Q: The target is a NIPSNAP family protein from Serratia ficaria: MSRVIEVLQYTLKPGSGAAFHDIMKNQSVPLHQKSGVNILRFGNSLHDPDSYYLVRSFLNSSEMESQLAQFYADACWREGPRGAIINMISESHRVVILGDSLT

The starting binder is this nanobody: QVQLQESGGGLVQAGGSLRLSCAASGSPVSNYLITWYRQAPGKQREWVATMASSGAAFYASSVEGRFTLSRDNAKNTVYLQMNSLKPEDTAVYYCNLFDDKGNYWGQGTQVTVSS

Predicted structure:
């Protein structure tokens, strides 16, 4: 059974790409790891540091829904990096694909 | 263990200013994501402002342009300068330091803005 891959693109407020990456690297990604949410890749786009990608992997769509609901409800997320992260995101776009699509 | 002490709250008339301080011990504030939250009676805790470890600061839309977050690494202290205060800013203000090891909170400081 192929895994489910969530691909997010964030358009960030102009000039915030470096600070956003700092928060992702030092706070958000470690929280994902502690919660068992598998991040495959994350970073600033090569063409625009204020365009950001986040790629997460899940066993299936049901586990994706459950794991993300639990992650975003957790006090460490809500009381930690959430406010700053949401503030820096101007637009968010989401696609969900089968893992076979990346091989 | 990181310990936090907020201060600088009080009673102020609408349009006035206050400067909140959050003094830390046990670790440099520059190692943390620094956040101010506030909570009014009967309401959920509200995000106010965050400073990344790099020093970049971000604000809730309700306070942007009126509040300024700053950090003095030599004094190991974070400041929230609050200008043009409104009755809606009345709340207990909490300082929070966050990293991959934990969430550290102060006890809160009361800000009351009278009309």

Where do they meet?

A: The site is mostly helical, spanning target residues from Ser16 to Lys34 and from Ala75 to Met88, with Lys13 in a loop. Numbering is sequential along each chain, with no antibody scheme. All structures and changes in binding are computational predictions, unconfirmed by measurement.

Q: Taking the start as the incumbent, what happens with arginine in place of the binder's Leu33 in CDR1, plus serine in place of Ala52 and isoleucine in place of Phe58 in CDR2?

A: Predicted binding is greatly reduced, and no reliable complex emerges, so the start remains the incumbent. Binder Leu33 normally rests against target Ile23, Gln27 and Pro81, while Ala52 meets target Ile23 and Phe58 covers target Ala19 and Met88. Burying arginine's charge in a largely nonpolar patch may be costly, but the three effects cannot be separated.

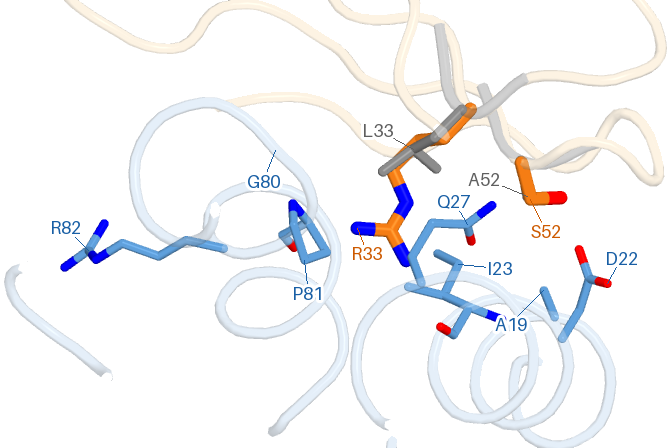
Arginine in place of Leu33 and serine in place of Ala52 are overlaid on the earlier pose, with old side chains gray, new ones orange, and target residues including Ile23, Gln27 and Pro81 blue. Dashes in these pictures mark polar contacts in a single prediction; the text follows the consensus of the predictions, so the two can differ.

Q: What about proline in place of Thr35 in CDR1?

A: It is predicted to be severely damaging. Thr35 only grazes target Gly80, yet the variant has no dependable placement. Proline restricts the backbone and removes an amide hydrogen, so it may disturb the nanobody's fold.

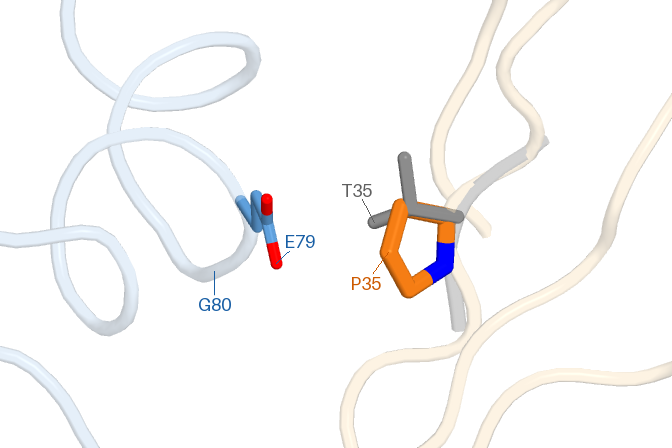
Proline in place of Thr35 is overlaid on the earlier pose near target Glu79 and Gly80.

Q: And serine in place of Tyr32, asparagine in place of Ala56 and tyrosine in place of Asn103, one in each CDR?

A: Predicted binding is improved, making this the incumbent. Binder position 32 has no lasting contact either way. Asn56 settles against target Ala19, and Tyr103 against target Ala75 and Cys76, surfaces their predecessors only brush. Fuller packing plausibly helps, though no single replacement can take the credit.

Elsewhere, binder Tyr37 gains a hydrogen bond to the target's Arg78 backbone and Phe58 reaches target Ala84, while binder Arg45 loses its salt bridge to target Glu79 and Phe98 leaves target Cys76.

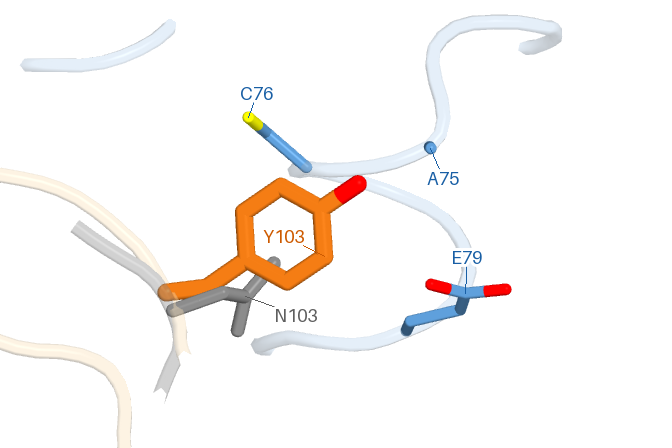
Tyrosine in place of Asn103 appears with target Ala75, Cys76 and Glu79.

Q: How does tyrosine in place of Ser53 in CDR2 fare?

A: It is predicted to weaken binding sharply. Serine's hydroxyl forms a hydrogen bond with target Asp22, whereas the variant cannot be placed with confidence. Tyrosine carries its hydroxyl beyond a large ring, which probably does not fit here.

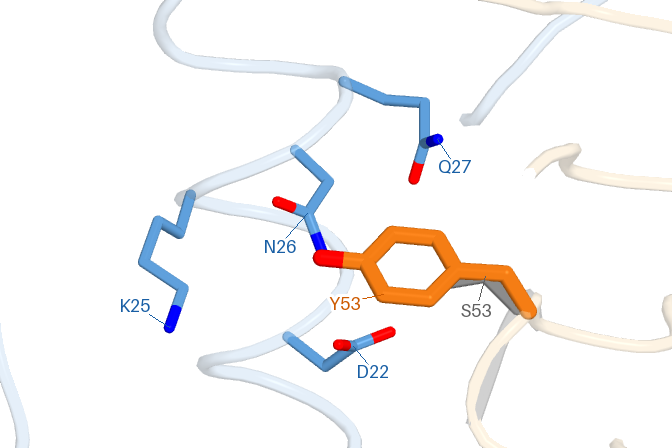
Tyrosine in place of Ser53 is overlaid on the earlier pose near target Asp22, Asn26 and Gln27.

Q: What does valine in place of Ala57 in CDR2 do?

A: Predicted binding is greatly reduced, leaving the bound arrangement uncertain. Ala57 has no consistent target partner, so the contacts do not explain this.

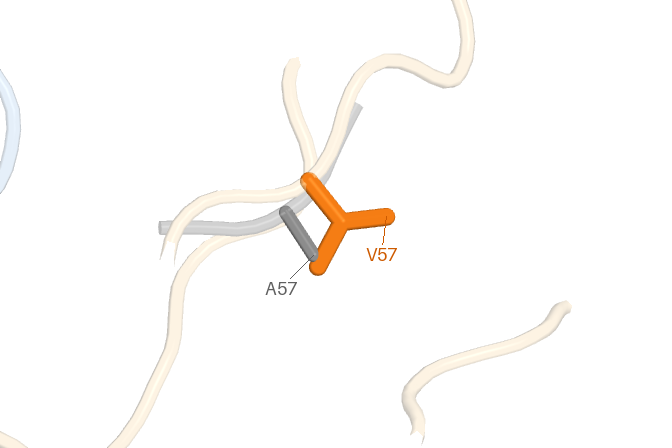
Valine in place of Ala57 is shown with no target residue close enough to draw.

Q: And lysine in place of Asp100 in CDR3?

A: This is predicted to strengthen binding and is carried forward. Aspartate lightly touches target Lys34, while lysine skims target Asn26, and binder Arg45 regains its salt bridge with target Glu79. The new charge has no salt bridge of its own, so the benefit may be indirect.

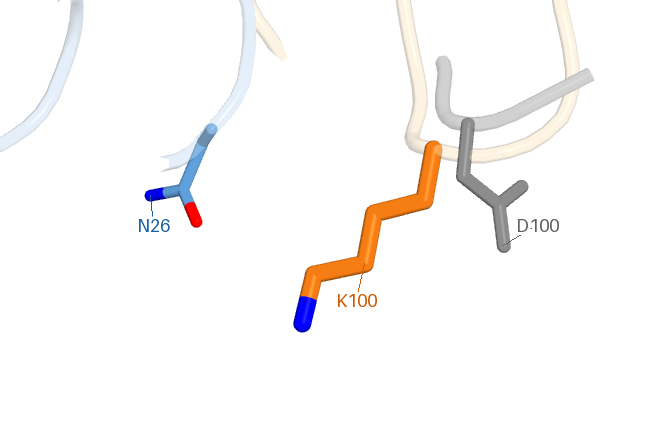
Lysine in place of Asp100 appears beside target Asn26.

Q: On this incumbent, what about tyrosine in place of Ser53?

A: Again it is predicted to be severely damaging. Serine still bonds to target Asp22, and the variant again lacks a reliable pose, consistent with limited room at this CDR2 position.

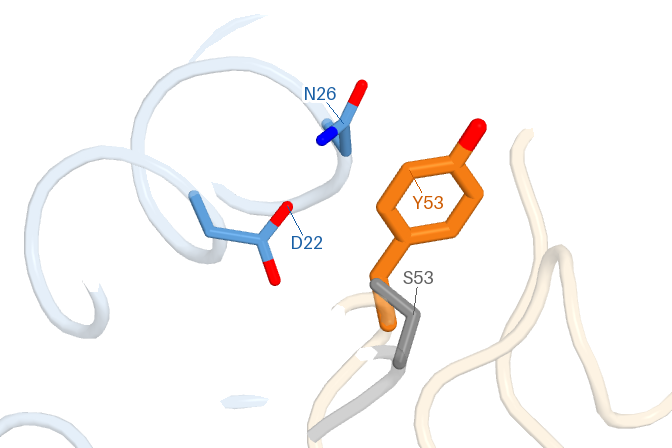
Tyrosine in place of Ser53 appears with target Asp22 and Asn26.

Q: What follows from alanine in place of Leu33, leucine in place of Phe58 and, in CDR3, tryptophan in place of Phe98?

A: Predicted binding is sharply reduced, with no convincing complex. In the incumbent, Phe98 lies against target Gln27 and Leu31, Leu33 shares target Gln27, and Phe58 spans target Ala19, Ala84 and Met88. Alanine could leave a hollow and tryptophan could crowd its neighbors, but neither effect is isolated.

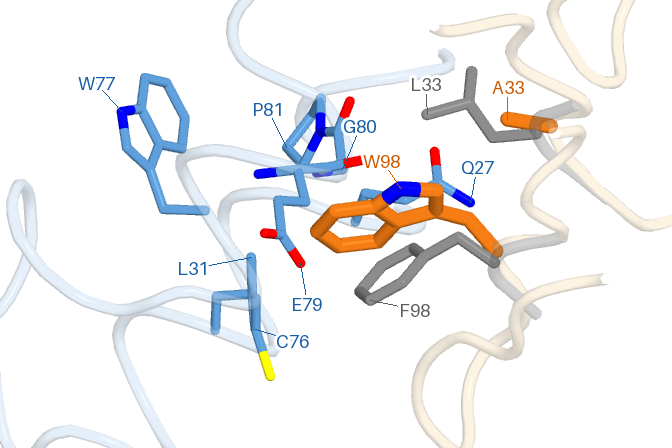
Tryptophan in place of Phe98 and alanine in place of Leu33 are overlaid on the earlier pose near target Gln27, Leu31 and Pro81.

Q: How about aspartate in place of Leu33, glycine in place of Ser53 and histidine in place of CDR2's Tyr59?

A: Together they are predicted to weaken binding greatly, and the pose is unresolved. Aspartate brings charge where leucine meets target Ile23 and Pro81, and glycine removes the hydroxyl that bonds to target Asp22. Either could matter. Binder Tyr59 bonds to target Asn87 through its backbone, which histidine could in principle preserve.

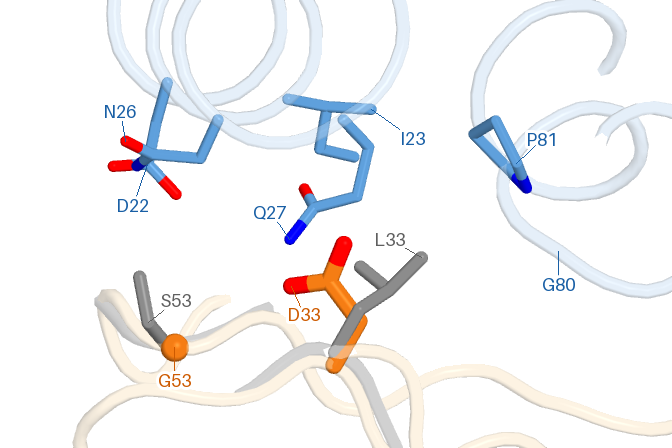
Aspartate in place of Leu33 and glycine in place of Ser53 are overlaid on the earlier pose near target Asp22, Ile23 and Pro81.

Q: And histidine in place of Tyr103 in CDR3?

A: Predicted binding is greatly reduced. Tyrosine leans on target Cys76, whereas histidine lies against target Glu79. The smaller, more polar ring may cover the surface around the cysteine less well.

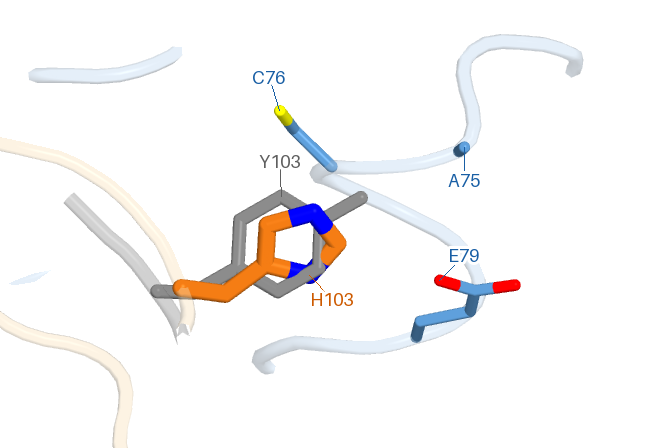
Histidine in place of Tyr103 appears with target Ala75, Cys76 and Glu79.

Q: What about isoleucine in place of Leu33, leucine in place of Ser53 and arginine in place of Lys100?

A: The combination is predicted to be highly damaging, with no trustworthy placement. Leucine cannot reproduce serine's hydrogen bond to target Asp22. Isoleucine alters the shape facing target Ile23 and Pro81, and arginine enlarges a side chain near target Asn26. The tyrosine variants make binder position 53 a suspect, without clearing the other two.

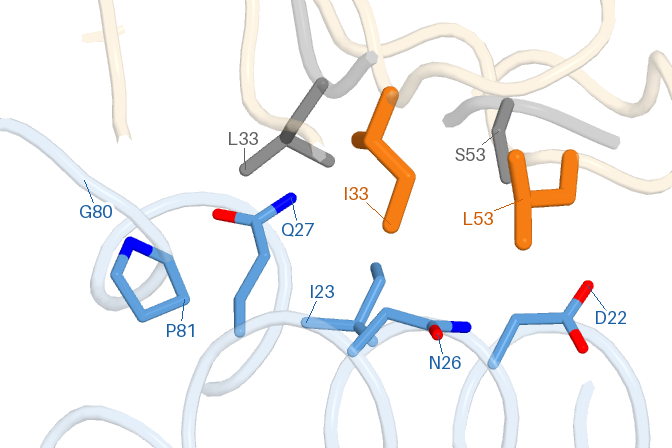
Isoleucine in place of Leu33 and leucine in place of Ser53 appear with target Asp22, Ile23 and Pro81.

Q: How does aspartate in place of Ser54 in CDR2 fare?

A: It is predicted to weaken binding. Serine brushes target Asp22, and aspartate makes only glancing contact with target Ala18, Ala19 and Asp22. Repulsion between the neighboring carboxylates is a reasonable explanation.

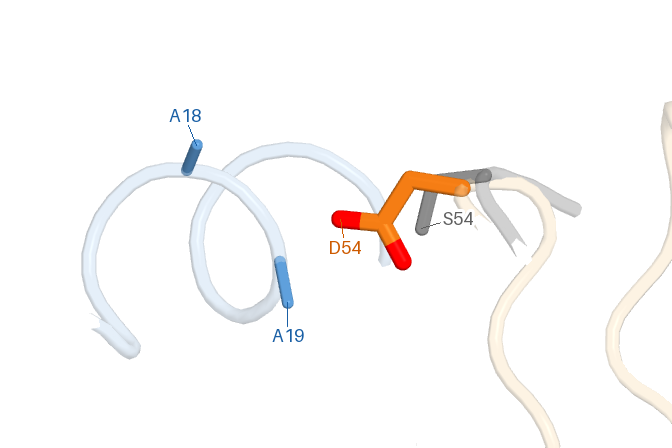
Aspartate in place of Ser54 appears beside target Ala18 and Ala19.

Q: And glycine in place of Lys100?

A: Predicted binding is sharply reduced, and the complex becomes uncertain. Lysine's faint contact with target Asn26 hardly explains that. Since both aspartate and lysine support a bound pose, glycine may make CDR3 too flexible.

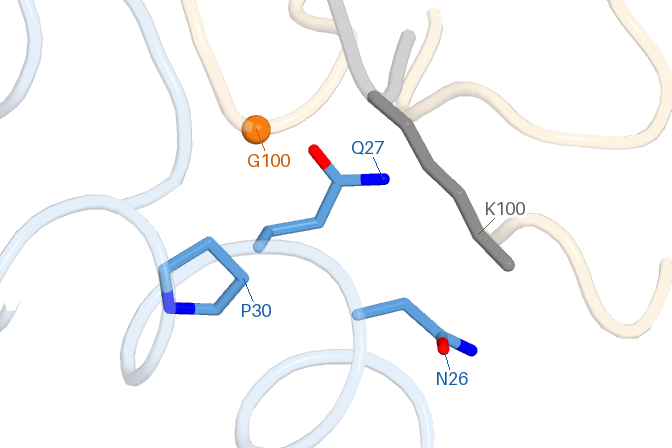
Glycine in place of Lys100 appears with target Asn26, Gln27 and Pro30.

Q: What does isoleucine in place of Thr50 in CDR2 do?

A: It is predicted to be severely damaging. Threonine sits against target Ala84, while the variant finds no dependable fit. Exchanging a hydroxyl for a larger hydrocarbon group may overfill this spot.

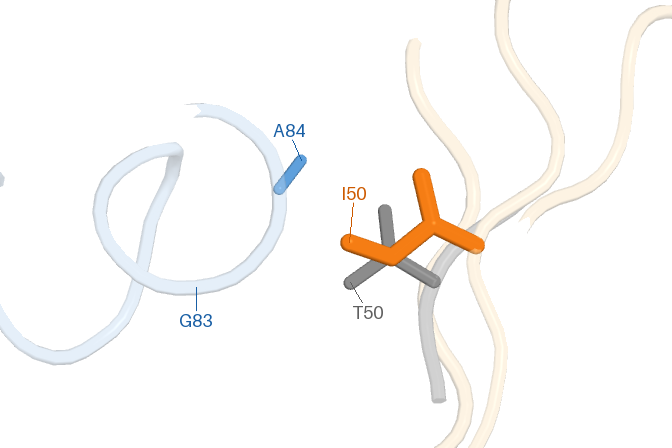
Isoleucine in place of Thr50 appears beside target Gly83 and Ala84.

Q: What about tyrosine in place of Asn56 in CDR2?

A: Predicted binding is essentially unchanged, so the incumbent keeps asparagine. Both side chains rest on target Ala19, although binder Trp105 loses a hydrogen bond to target Glu79 in the variant. There seems to be room for a ring, without a net benefit.

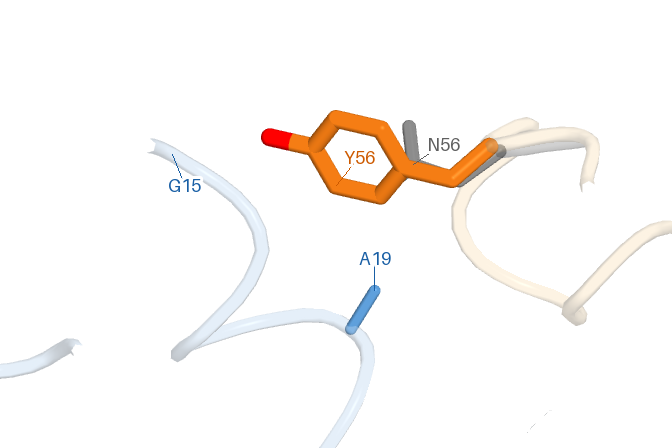
Tyrosine in place of Asn56 appears with target Gly15 and Ala19.

Q: How does tryptophan in place of Tyr103 fare?

A: It is predicted to weaken binding greatly. Tyrosine rests on target Cys76, while the tryptophan variant has no reliable pose. Together with histidine's result, this suggests that ring size and shape matter beyond aromatic character.

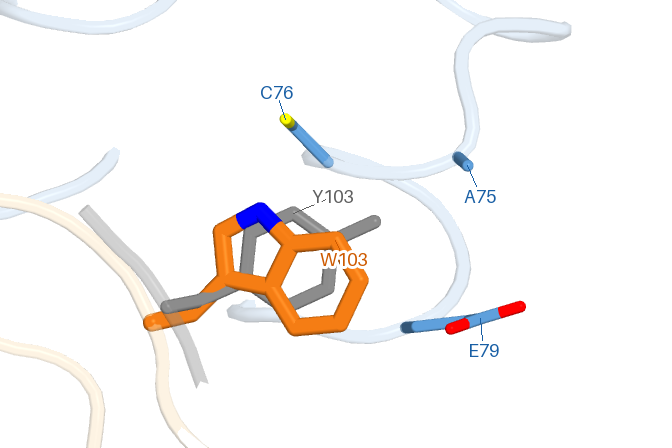
Tryptophan in place of Tyr103 appears with target Ala75, Cys76 and Glu79.

Q: And alanine in place of Phe58 in CDR2?

A: This is predicted to be strongly advantageous, and the variant becomes the incumbent. Phenylalanine contacts target Ala19, Ala84 and Met88, and alanine keeps only Met88. However, framework Trp47 now reaches target Ala84, framework Tyr37 trades its packing and hydrogen bond at target Glu79 for contact with Gly83, and binder Ala52 shifts from target Ile23 to Asp22. Removing the ring may let the surrounding surface seat better.

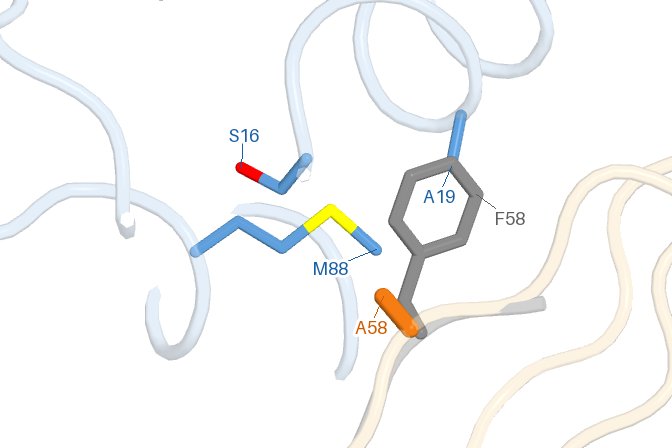
Alanine in place of Phe58 appears near target Ser16, Ala19 and Met88, with the old binder overlaid on the new pose.

Q: What about asparagine in place of Tyr59 in CDR2?

A: It is predicted to be tolerated, with no clear gain, so tyrosine stays. Both residues bond to target Lys13 through their own backbone, which may explain why the exchange matters little. The variant does lose binder Arg45's salt bridge to target Glu79 and binder Ser53's hydrogen bond to target Gln27.

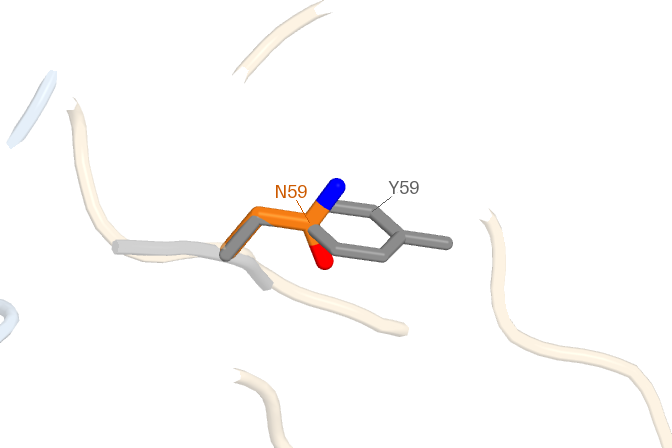
Asparagine in place of Tyr59 is shown with no target residue near enough to draw.

Q: Which design is best overall?

A: The one carrying Ser32, Asn56, Ala58, Lys100 and Tyr103. Its predicted binding is greatly improved over the start, with a confidently modelled interface. Its sequence is: QVQLQESGGGLVQAGGSLRLSCAASGSPVSNSLITWYRQAPGKQREWVATMASSGNAAYASSVEGRFTLSRDNAKNTVYLQMNSLKPEDTAVYYCNLFDKKGYYWGQGTQVTVSS

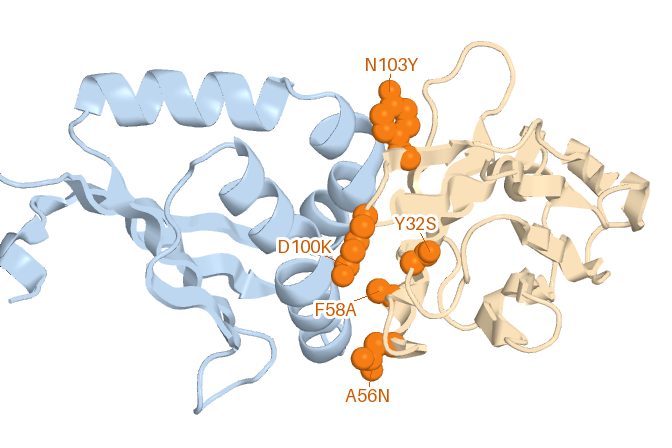
The whole final complex shows the target in pale blue, the binder in pale orange, and side chains that differ from the start as orange spheres.

Q: What does this target want from a binder?

A: The predictions favor a hydrophobic center, with binder Leu33 against target Ile23, Gln27 and Pro81, and binder Phe98 against target Leu31, Cys76 and Pro81. Tyrosine suits binder position 103, over target Ala75 and Cys76. In the framework, Trp47 covers target Gly83, Ala84, Asn87 and Met88, while binder Arg45 and Trp105 make polar contacts with target Glu79, and binder Glu64 pairs with target Lys13.

In CDR2 they favor compact side chains: Thr50, Ala58, and serines at 53 and 54, which in the final model hydrogen-bond to target Gln27 and Asp22 respectively. Lysine is preferred at binder position 100, while 56 and 59 allow some variation. The predictions argue against extra bulk at binder positions 50, 53 and 57, negative charge at 54, proline at 35, glycine at 100, and histidine or tryptophan at 103.